An arginine on one of the target's helices sat at the heart of this site, within reach of all three CDRs of the starting nanobody. The target was the monooxygenase ycnE from Legionella. Nothing here was measured: every structure and every effect on binding is a computed prediction.

Target sequence: MITVFATLTAKAGRESEVKEALLALVKPTRQESGCIEYHFYQGQDNPCEFVCFEKWESRAHLDQHRQANHLRACLAKIEIWLGKPVTMIISDKISA

Starting nanobody: EVQLVESGGGLVQPGGSLTLSCAASGFTSSKYIDAWYRQAPGKKRELVAAIFDASSASYMDSVKGRFTISRDNAKNSVYLQMNSLRAEDTAVYYCARRRDFFTREISWGQGTLVTVSS

This is the structural model for those sequences.
Amino acid sequence: MITVFATLTAKAGRESEVKEALLALVKPTRQESGCIEYHFYQGQDNPCEFVCFEKWESRAHLDQHRQANHLRACLAKIEIWLGKPVTMIISDKISA
Amino acid sequence: EVQLVESGGGLVQPGGSLTLSCAASGFTSSKYIDAWYRQAPGKKRELVAAIFDASSASYMDSVKGRFTISRDNAKNSVYLQMNSLRAEDTAVYYCARRRDFFTREISWGQGTLVTVSS
Repeated sequence: MITVFATLTAKAGRESEVKEALLALVKPTRQESGCIEYHFYQGQDNPCEFVCFEKWESRAHLDQHRQANHLRACLAKIEIWLGKPVTMIISDKISA
Repeated sequence: EVQLVESGGGLVQPGGSLTLSCAASGFTSSKYIDAWYRQAPGKKRELVAAIFDASSASYMDSVKGRFTISRDNAKNSVYLQMNSLRAEDTAVYYCARRRDFFTREISWGQGTLVTVSS
């Protein structure tokens, strides 16, 4: 099981466009093989900040997701509205 | 090695049109995100347009309706059709290519100069 946190930062004034595009990823991504959890969060103090929490059955499933057309199409659509590169942390849970 | 070569820049009058081309070589896959960036003197390089496939294209606000990005996978080439050019479109235009969100590696062309002047 692979846990992932991805961070996206919208340019000021583009929060709504980024949010709409990210929400459109949810259904197609949850239909992918090996997708256990896929949730987006928006910062309360900074609404330009978005975090995706993801769980995948294996690293191979995550790698397939990274190559998915709906993800790449979303990037091409929203990149103009992002203020920073997208980052990703593949992580282990360290608390019970 | 990945190489991107831009062409089609030049001097054009306001209201004129140009087509920029970007020929890619050394690539073996068609699953890329392609983009055009531009950099005017003294300004940061800015994203102008991006494309993943024929139904996925996006544009900066100031060029919407005037510029069109397209890709021909058979020719491994990316195009930027620029219509209704304005003085503020004067810049060096760069073609860029990457595989996904998480790849730090972006392939850049050398740039082609577009000058919009009377």

Numbering is sequential along each chain and follows no antibody scheme. That arginine, target R72, hydrogen-bonded to the backbone of binder K31 and R99 and lay against binder I33 and F52. Further along, target E79 met binder Y37 and R98. Each candidate was built on the best design so far, called the reference, and compared with it.

## Candidate 1: positions 56 and 104

Once S to Q at position 56 and R to I at position 104 were introduced, the predicted interaction weakened sharply. In CDR2, S56 had rested against target A73, while R104 in CDR3 had grazed target V86 and T87. The variant could not be placed reliably, and neither substitution could be singled out.

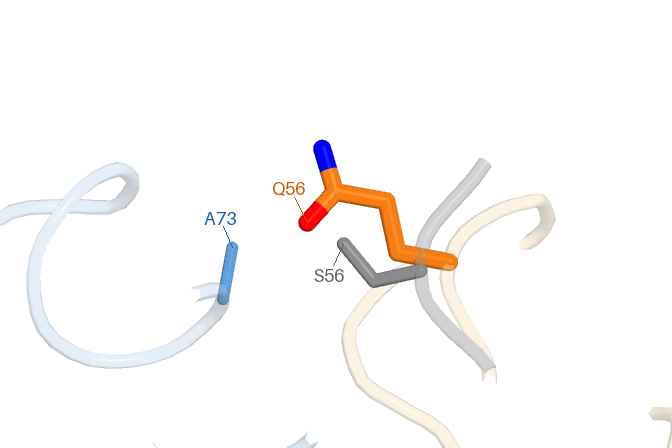
S to Q at position 56, overlaid on the earlier pose, with the old side chain gray, the new one orange and target A73 blue. Throughout, dashed lines are the polar contacts of just the one model drawn; the discussion ignores those that don't recur across predictions.

## Candidate 2: position 33

The variant with I to P at position 33, set against the reference, was a weaker predicted binder. This CDR1 residue traded contact with target R72 for A76. Binder S58 gained a hydrogen bond to the backbone of target K77, but binder R99 lost its backbone bond to R72. A looser hold on the arginine may have been the cost in this background.

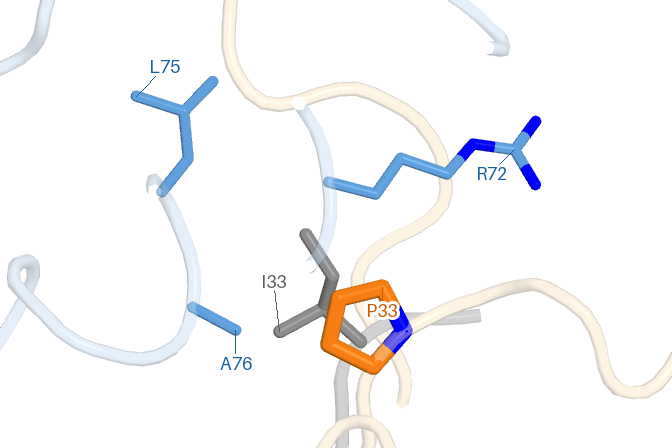
I to P at position 33, with target R72, L75 and A76.

## Candidate 3: position 52

Modelled binding strength with F to W at position 52 seemed far lower than for the reference. The CDR2 phenylalanine had lain across target N69, R72 and A73. No dependable pose emerged for tryptophan, whose larger ring may not have fitted so close to the helix.

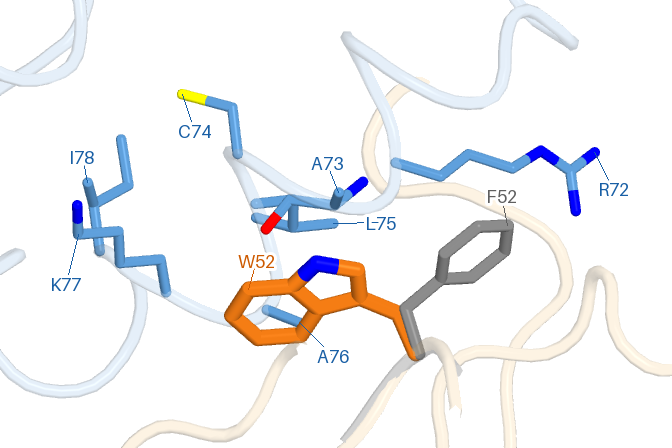
F to W at position 52, overlaid on the earlier pose, with target R72 through I78.

## Candidate 4: positions 31 and 100

With K to N at position 31 and D to W at position 100, the computed interaction weakened greatly. K31 in CDR1 had bonded to target R72 through its backbone, and D100 in CDR3 had brushed target R66, Q67 and R72. Replacing an acid with a bulky ring near arginines was a plausible liability, but the complex was uncertain and the two effects inseparable.

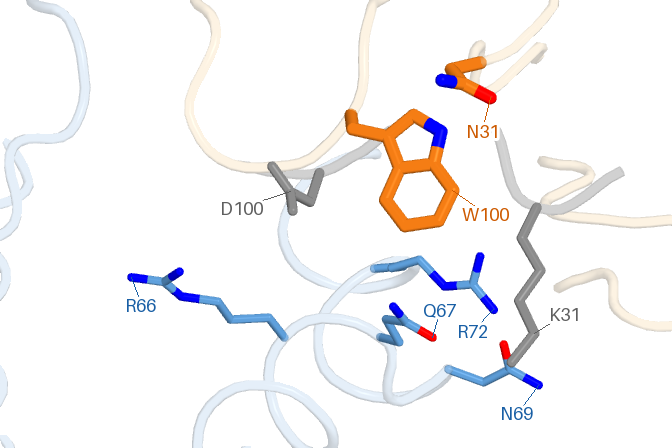
K to N at position 31 and D to W at position 100, with target R66, Q67, N69 and R72.

## Candidate 5: position 50

The candidate with A to F at position 50 was predicted to be a much weaker binder than the reference. This CDR2 alanine had only just reached target A76 and E79. Phenylalanine gave no trustworthy pose, suggesting too little room for a ring.

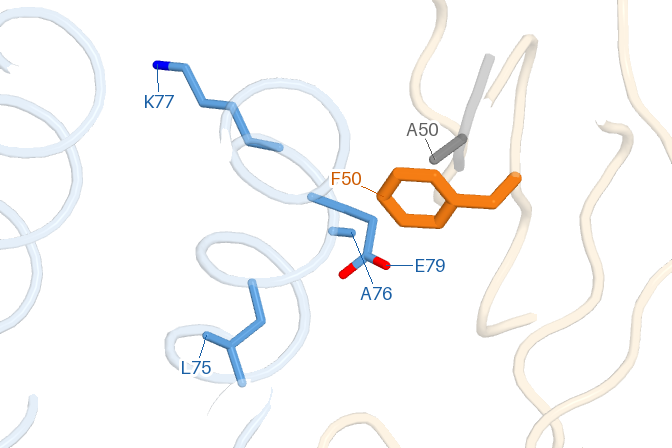
A to F at position 50, with target L75, A76, K77 and E79.

## Candidate 6: position 58

Predicted binding with S to T at position 58 seemed about level with the reference. In CDR2, serine had hydrogen-bonded to the backbone of target A76 and touched K77; threonine met A73 in a shifted pose. Binder Y37 picked up a bond to the A76 backbone and contact with target I80, perhaps offsetting the R72 contacts lost by binder K31 and I33. Serine was retained.

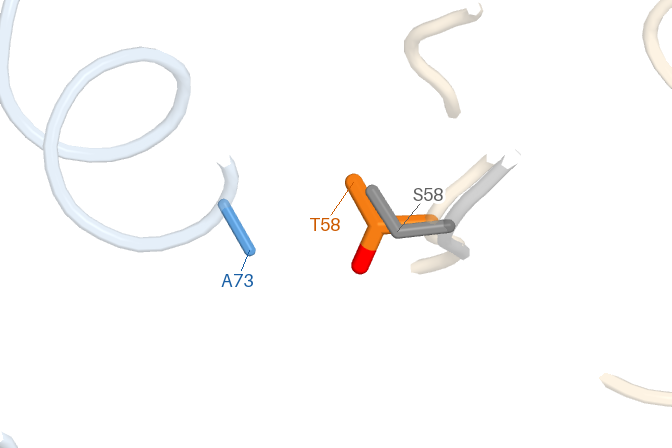
S to T at position 58 near target A73, with the old binder overlaid on the new pose.

## Candidate 7: positions 33 and 98

Once I to Y at position 33 and R to T at position 98 went in, the modelled interaction weakened severely. I33 had leaned on target R72, and R98 in CDR3 had formed a salt bridge with target E79. Without a credible pose, the contacts could not show which change mattered.

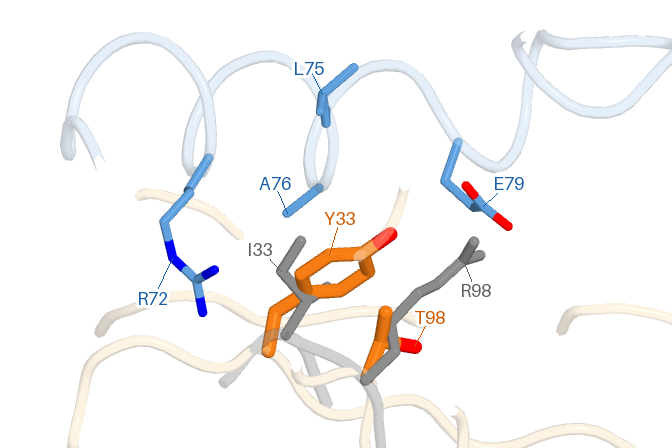
I to Y at position 33 and R to T at position 98, with target R72, L75, A76 and E79.

## Candidate 8: positions 59 and 100

The variant combining Y to I at position 59 with D to W at position 100 was a far weaker predicted binder than the reference. Y59 in CDR2 had skimmed target I80, D100 had lightly met target R66, Q67 and R72, and the new complex was unreliable. Tryptophan at 100 had now featured in two large losses, though never alone.

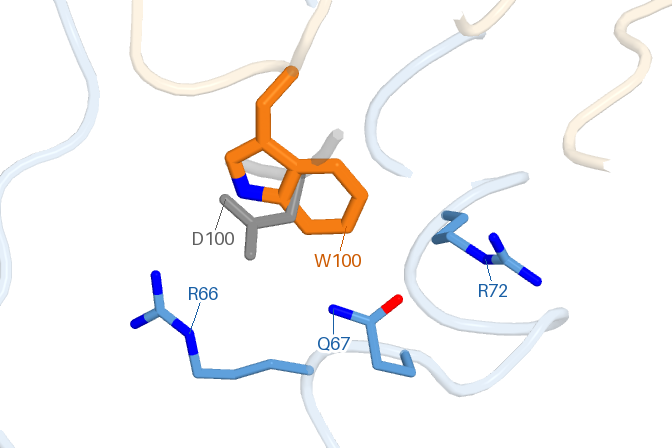
D to W at position 100, with target R66, Q67 and R72.

## Candidate 9: position 57

Computed binding strength with A to T at position 57 seemed higher than for the reference. The CDR2 alanine had made no lasting target contact, whereas threonine lightly touched target A76 and K77, and binder F101 gained contact with target I78. The branched side chain may have subtly settled the binder against the helix, although such small changes explained little. This candidate became the reference.

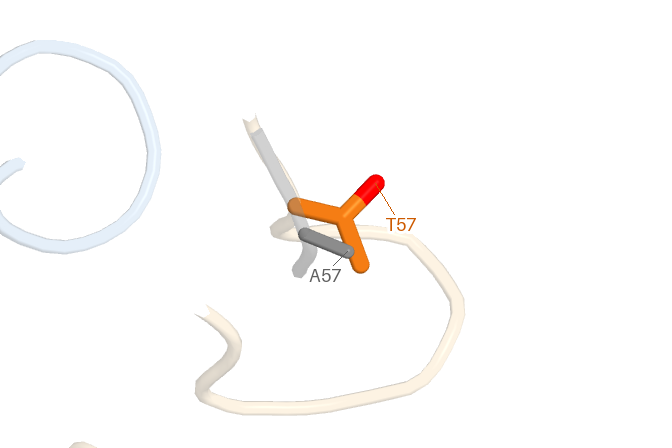
A to T at position 57, with no target residue near enough to be drawn.

## Candidate 10: position 100

After D to E at position 100, the predicted interaction weakened drastically. Aspartate had sat at the edge of target R66 and L75 in the new reference; glutamate held no steady contact, and the binder adopted a different pose. Since the charge was unchanged, side-chain length or loop shape probably mattered.

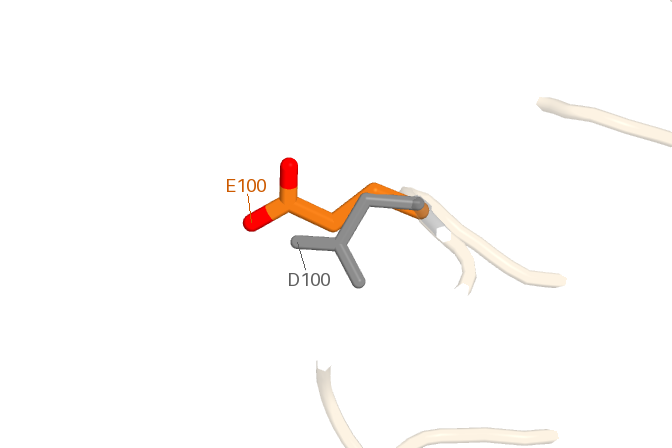
D to E at position 100, with the old binder overlaid on the new pose and no target residue close enough to draw.

## Candidate 11: positions 57 and 99

Set against the reference, the variant with T to G at position 57 and R to K at position 99 was expected to bind much more weakly. T57 had grazed target A76 and K77, and the R99 backbone had bonded to target R72. No reliable pose remained. Glycine may have loosened CDR2, but the CDR3 change could equally have been responsible.

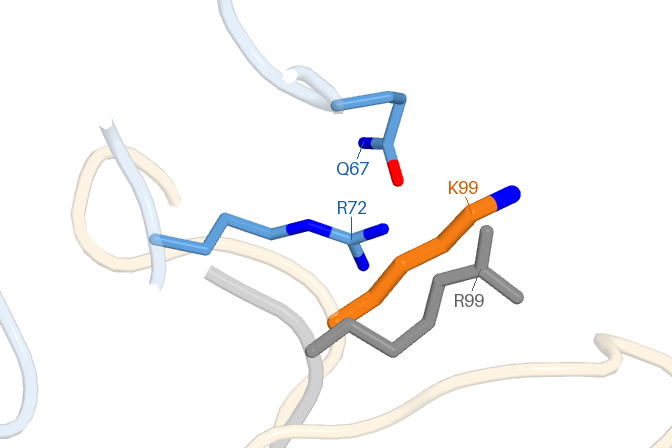
R to K at position 99, with target Q67 and R72.

## Candidate 12: position 98

Predicted affinity with R to W at position 98 seemed lower than for the reference. The salt bridge to target E79 gave way to contact with A76, and the pose shifted. Binder K31 lost its bond to target R72, binder I33 left target L75 and A76, and binder K44 approached the like-charged target R14. The ring's bulk may have forced that move, which new contacts from binder Y37 did not repay.

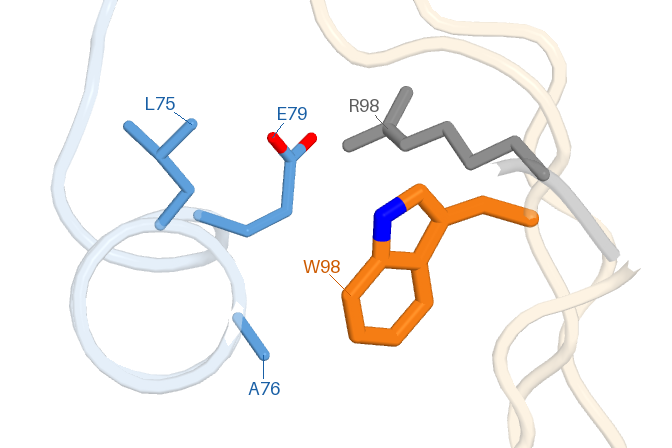
R to W at position 98, with target L75, A76 and E79.

## Candidate 13: position 104

Once R to F at position 104 was introduced, the modelled interaction weakened. Arginine had only brushed target P85, while phenylalanine sat firmly against it. Aromatic rings often suit proline, but the overall pose changed, which may have outweighed the local gain.

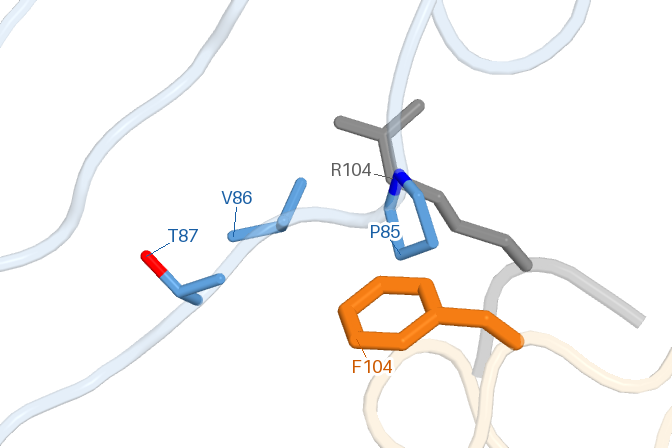
R to F at position 104, with target P85, V86 and T87 and the old binder overlaid on the new pose.

## Candidate 14: position 50

The candidate with A to L at position 50 was a weaker computed binder than the reference. Alanine by now rested on target A76, and leucine reached E79 as well. Binder F101 and F102 gained helix contacts, but binder I33 lost target R72, L75 and A76. As with phenylalanine here, crowding was a likely cause.

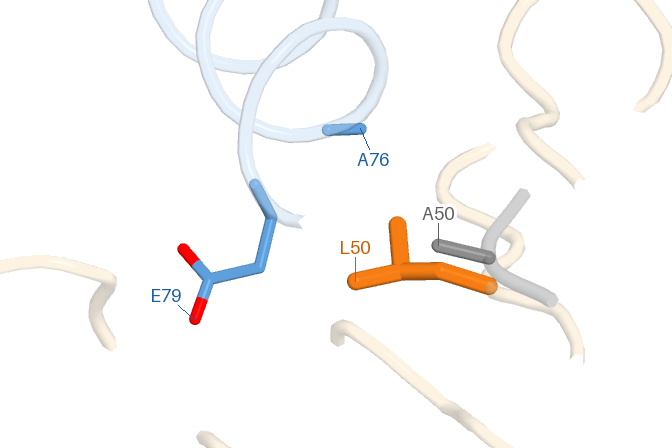
A to L at position 50, with target A76 and E79.

## Candidate 15: positions 33 and 98

With I to P at position 33 and R to T at position 98, predicted binding strength seemed higher than for the reference. Proline kept contact with target R72 and A76 but not L75, and threonine gave up the E79 salt bridge without finding another target partner. Binder Y32 gained target R72 and binder F102 gained target L75, while binder A50 and F101 shed some contacts.

Proline alone had hurt before T57 was present, and T98 had fared badly alongside tyrosine at 33. The benefit therefore appeared to depend on context, perhaps on two compact residues fitting together. Both substitutions were carried forward.

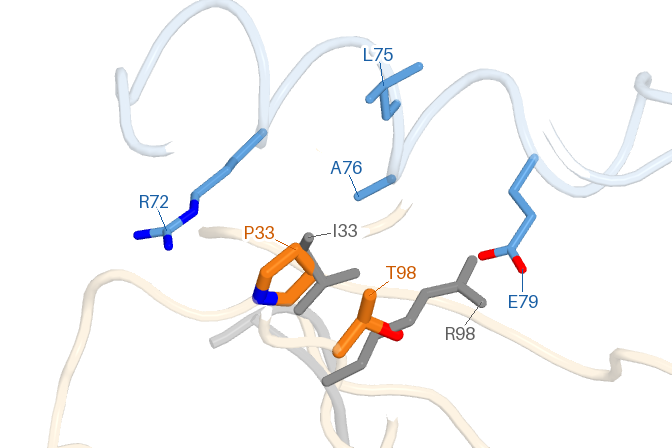
I to P at position 33 and R to T at position 98, with target R72, L75, A76 and E79.

## Candidate 16: position 56

Once S to W at position 56 was introduced, the predicted interaction weakened sharply. Tryptophan touched target A73 and K77 just as serine had, and binder F101 gained target A76, but binder S58 lost its hydrogen bond to the A76 backbone. Excess bulk at 56 would fit both this result and the earlier glutamine pair.

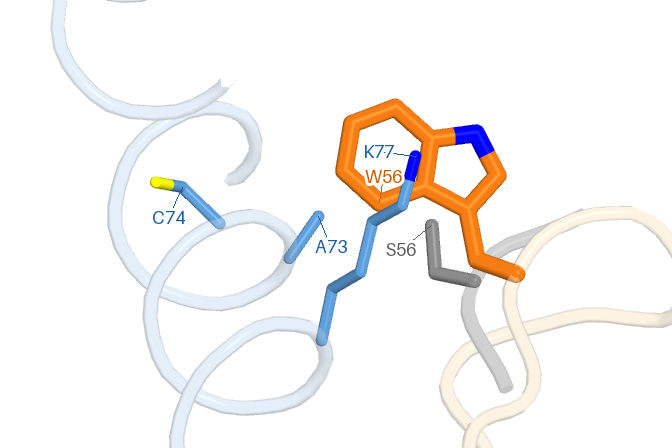
S to W at position 56, with target A73, C74 and K77.

## What the predictions favored

The best design was candidate 15, predicted to bind far better than the start, with a confidently modelled interface. It carried I to P at position 33, A to T at position 57 and R to T at position 98.

Final nanobody: EVQLVESGGGLVQPGGSLTLSCAASGFTSSKYPDAWYRQAPGKKRELVAAIFDASSTSYMDSVKGRFTISRDNAKNSVYLQMNSLRAEDTAVYYCARTRDFFTREISWGQGTLVTVSS

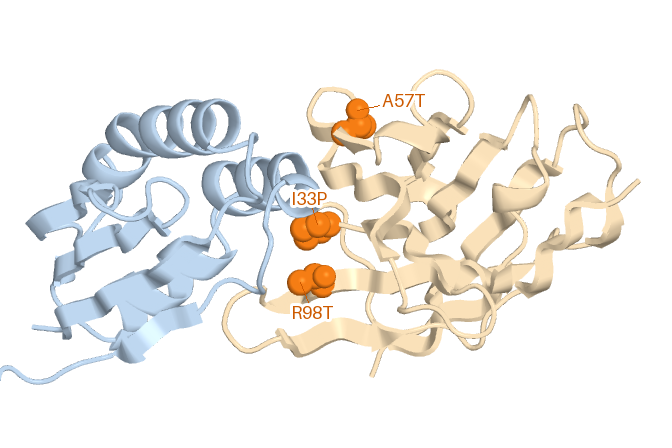
The final complex, with the target pale blue, the binder pale orange and side chains that differ from the start as orange spheres.

The predictions favored enclosing target R72 with the binder's K31 backbone and the rings of Y32, P33 and F52. Along the helix, they favored small binder residues: A50, S56, T57 and S58, the last bonding to the backbone of target A76, though threonine did about as well there.

Hydrophobic binder residues covered the flanks, with L47 and M60 on target I80, F101 on target L75, and F102 on target L75, V86 and M88. Binder Y37 hydrogen-bonded to target E79, while binder D61 and D100 formed salt bridges with target R14 and R66, respectively. Of these, only D100 was varied, and even glutamate was a poor replacement.

The main thing the models disfavored was added bulk at binder positions 50, 52, 56 and 100, along with aromatic rings at 98 and 104. The salt bridge to target E79 was dispensable when T98 came with P33 and T57, so the predictions supported keeping those three as a set.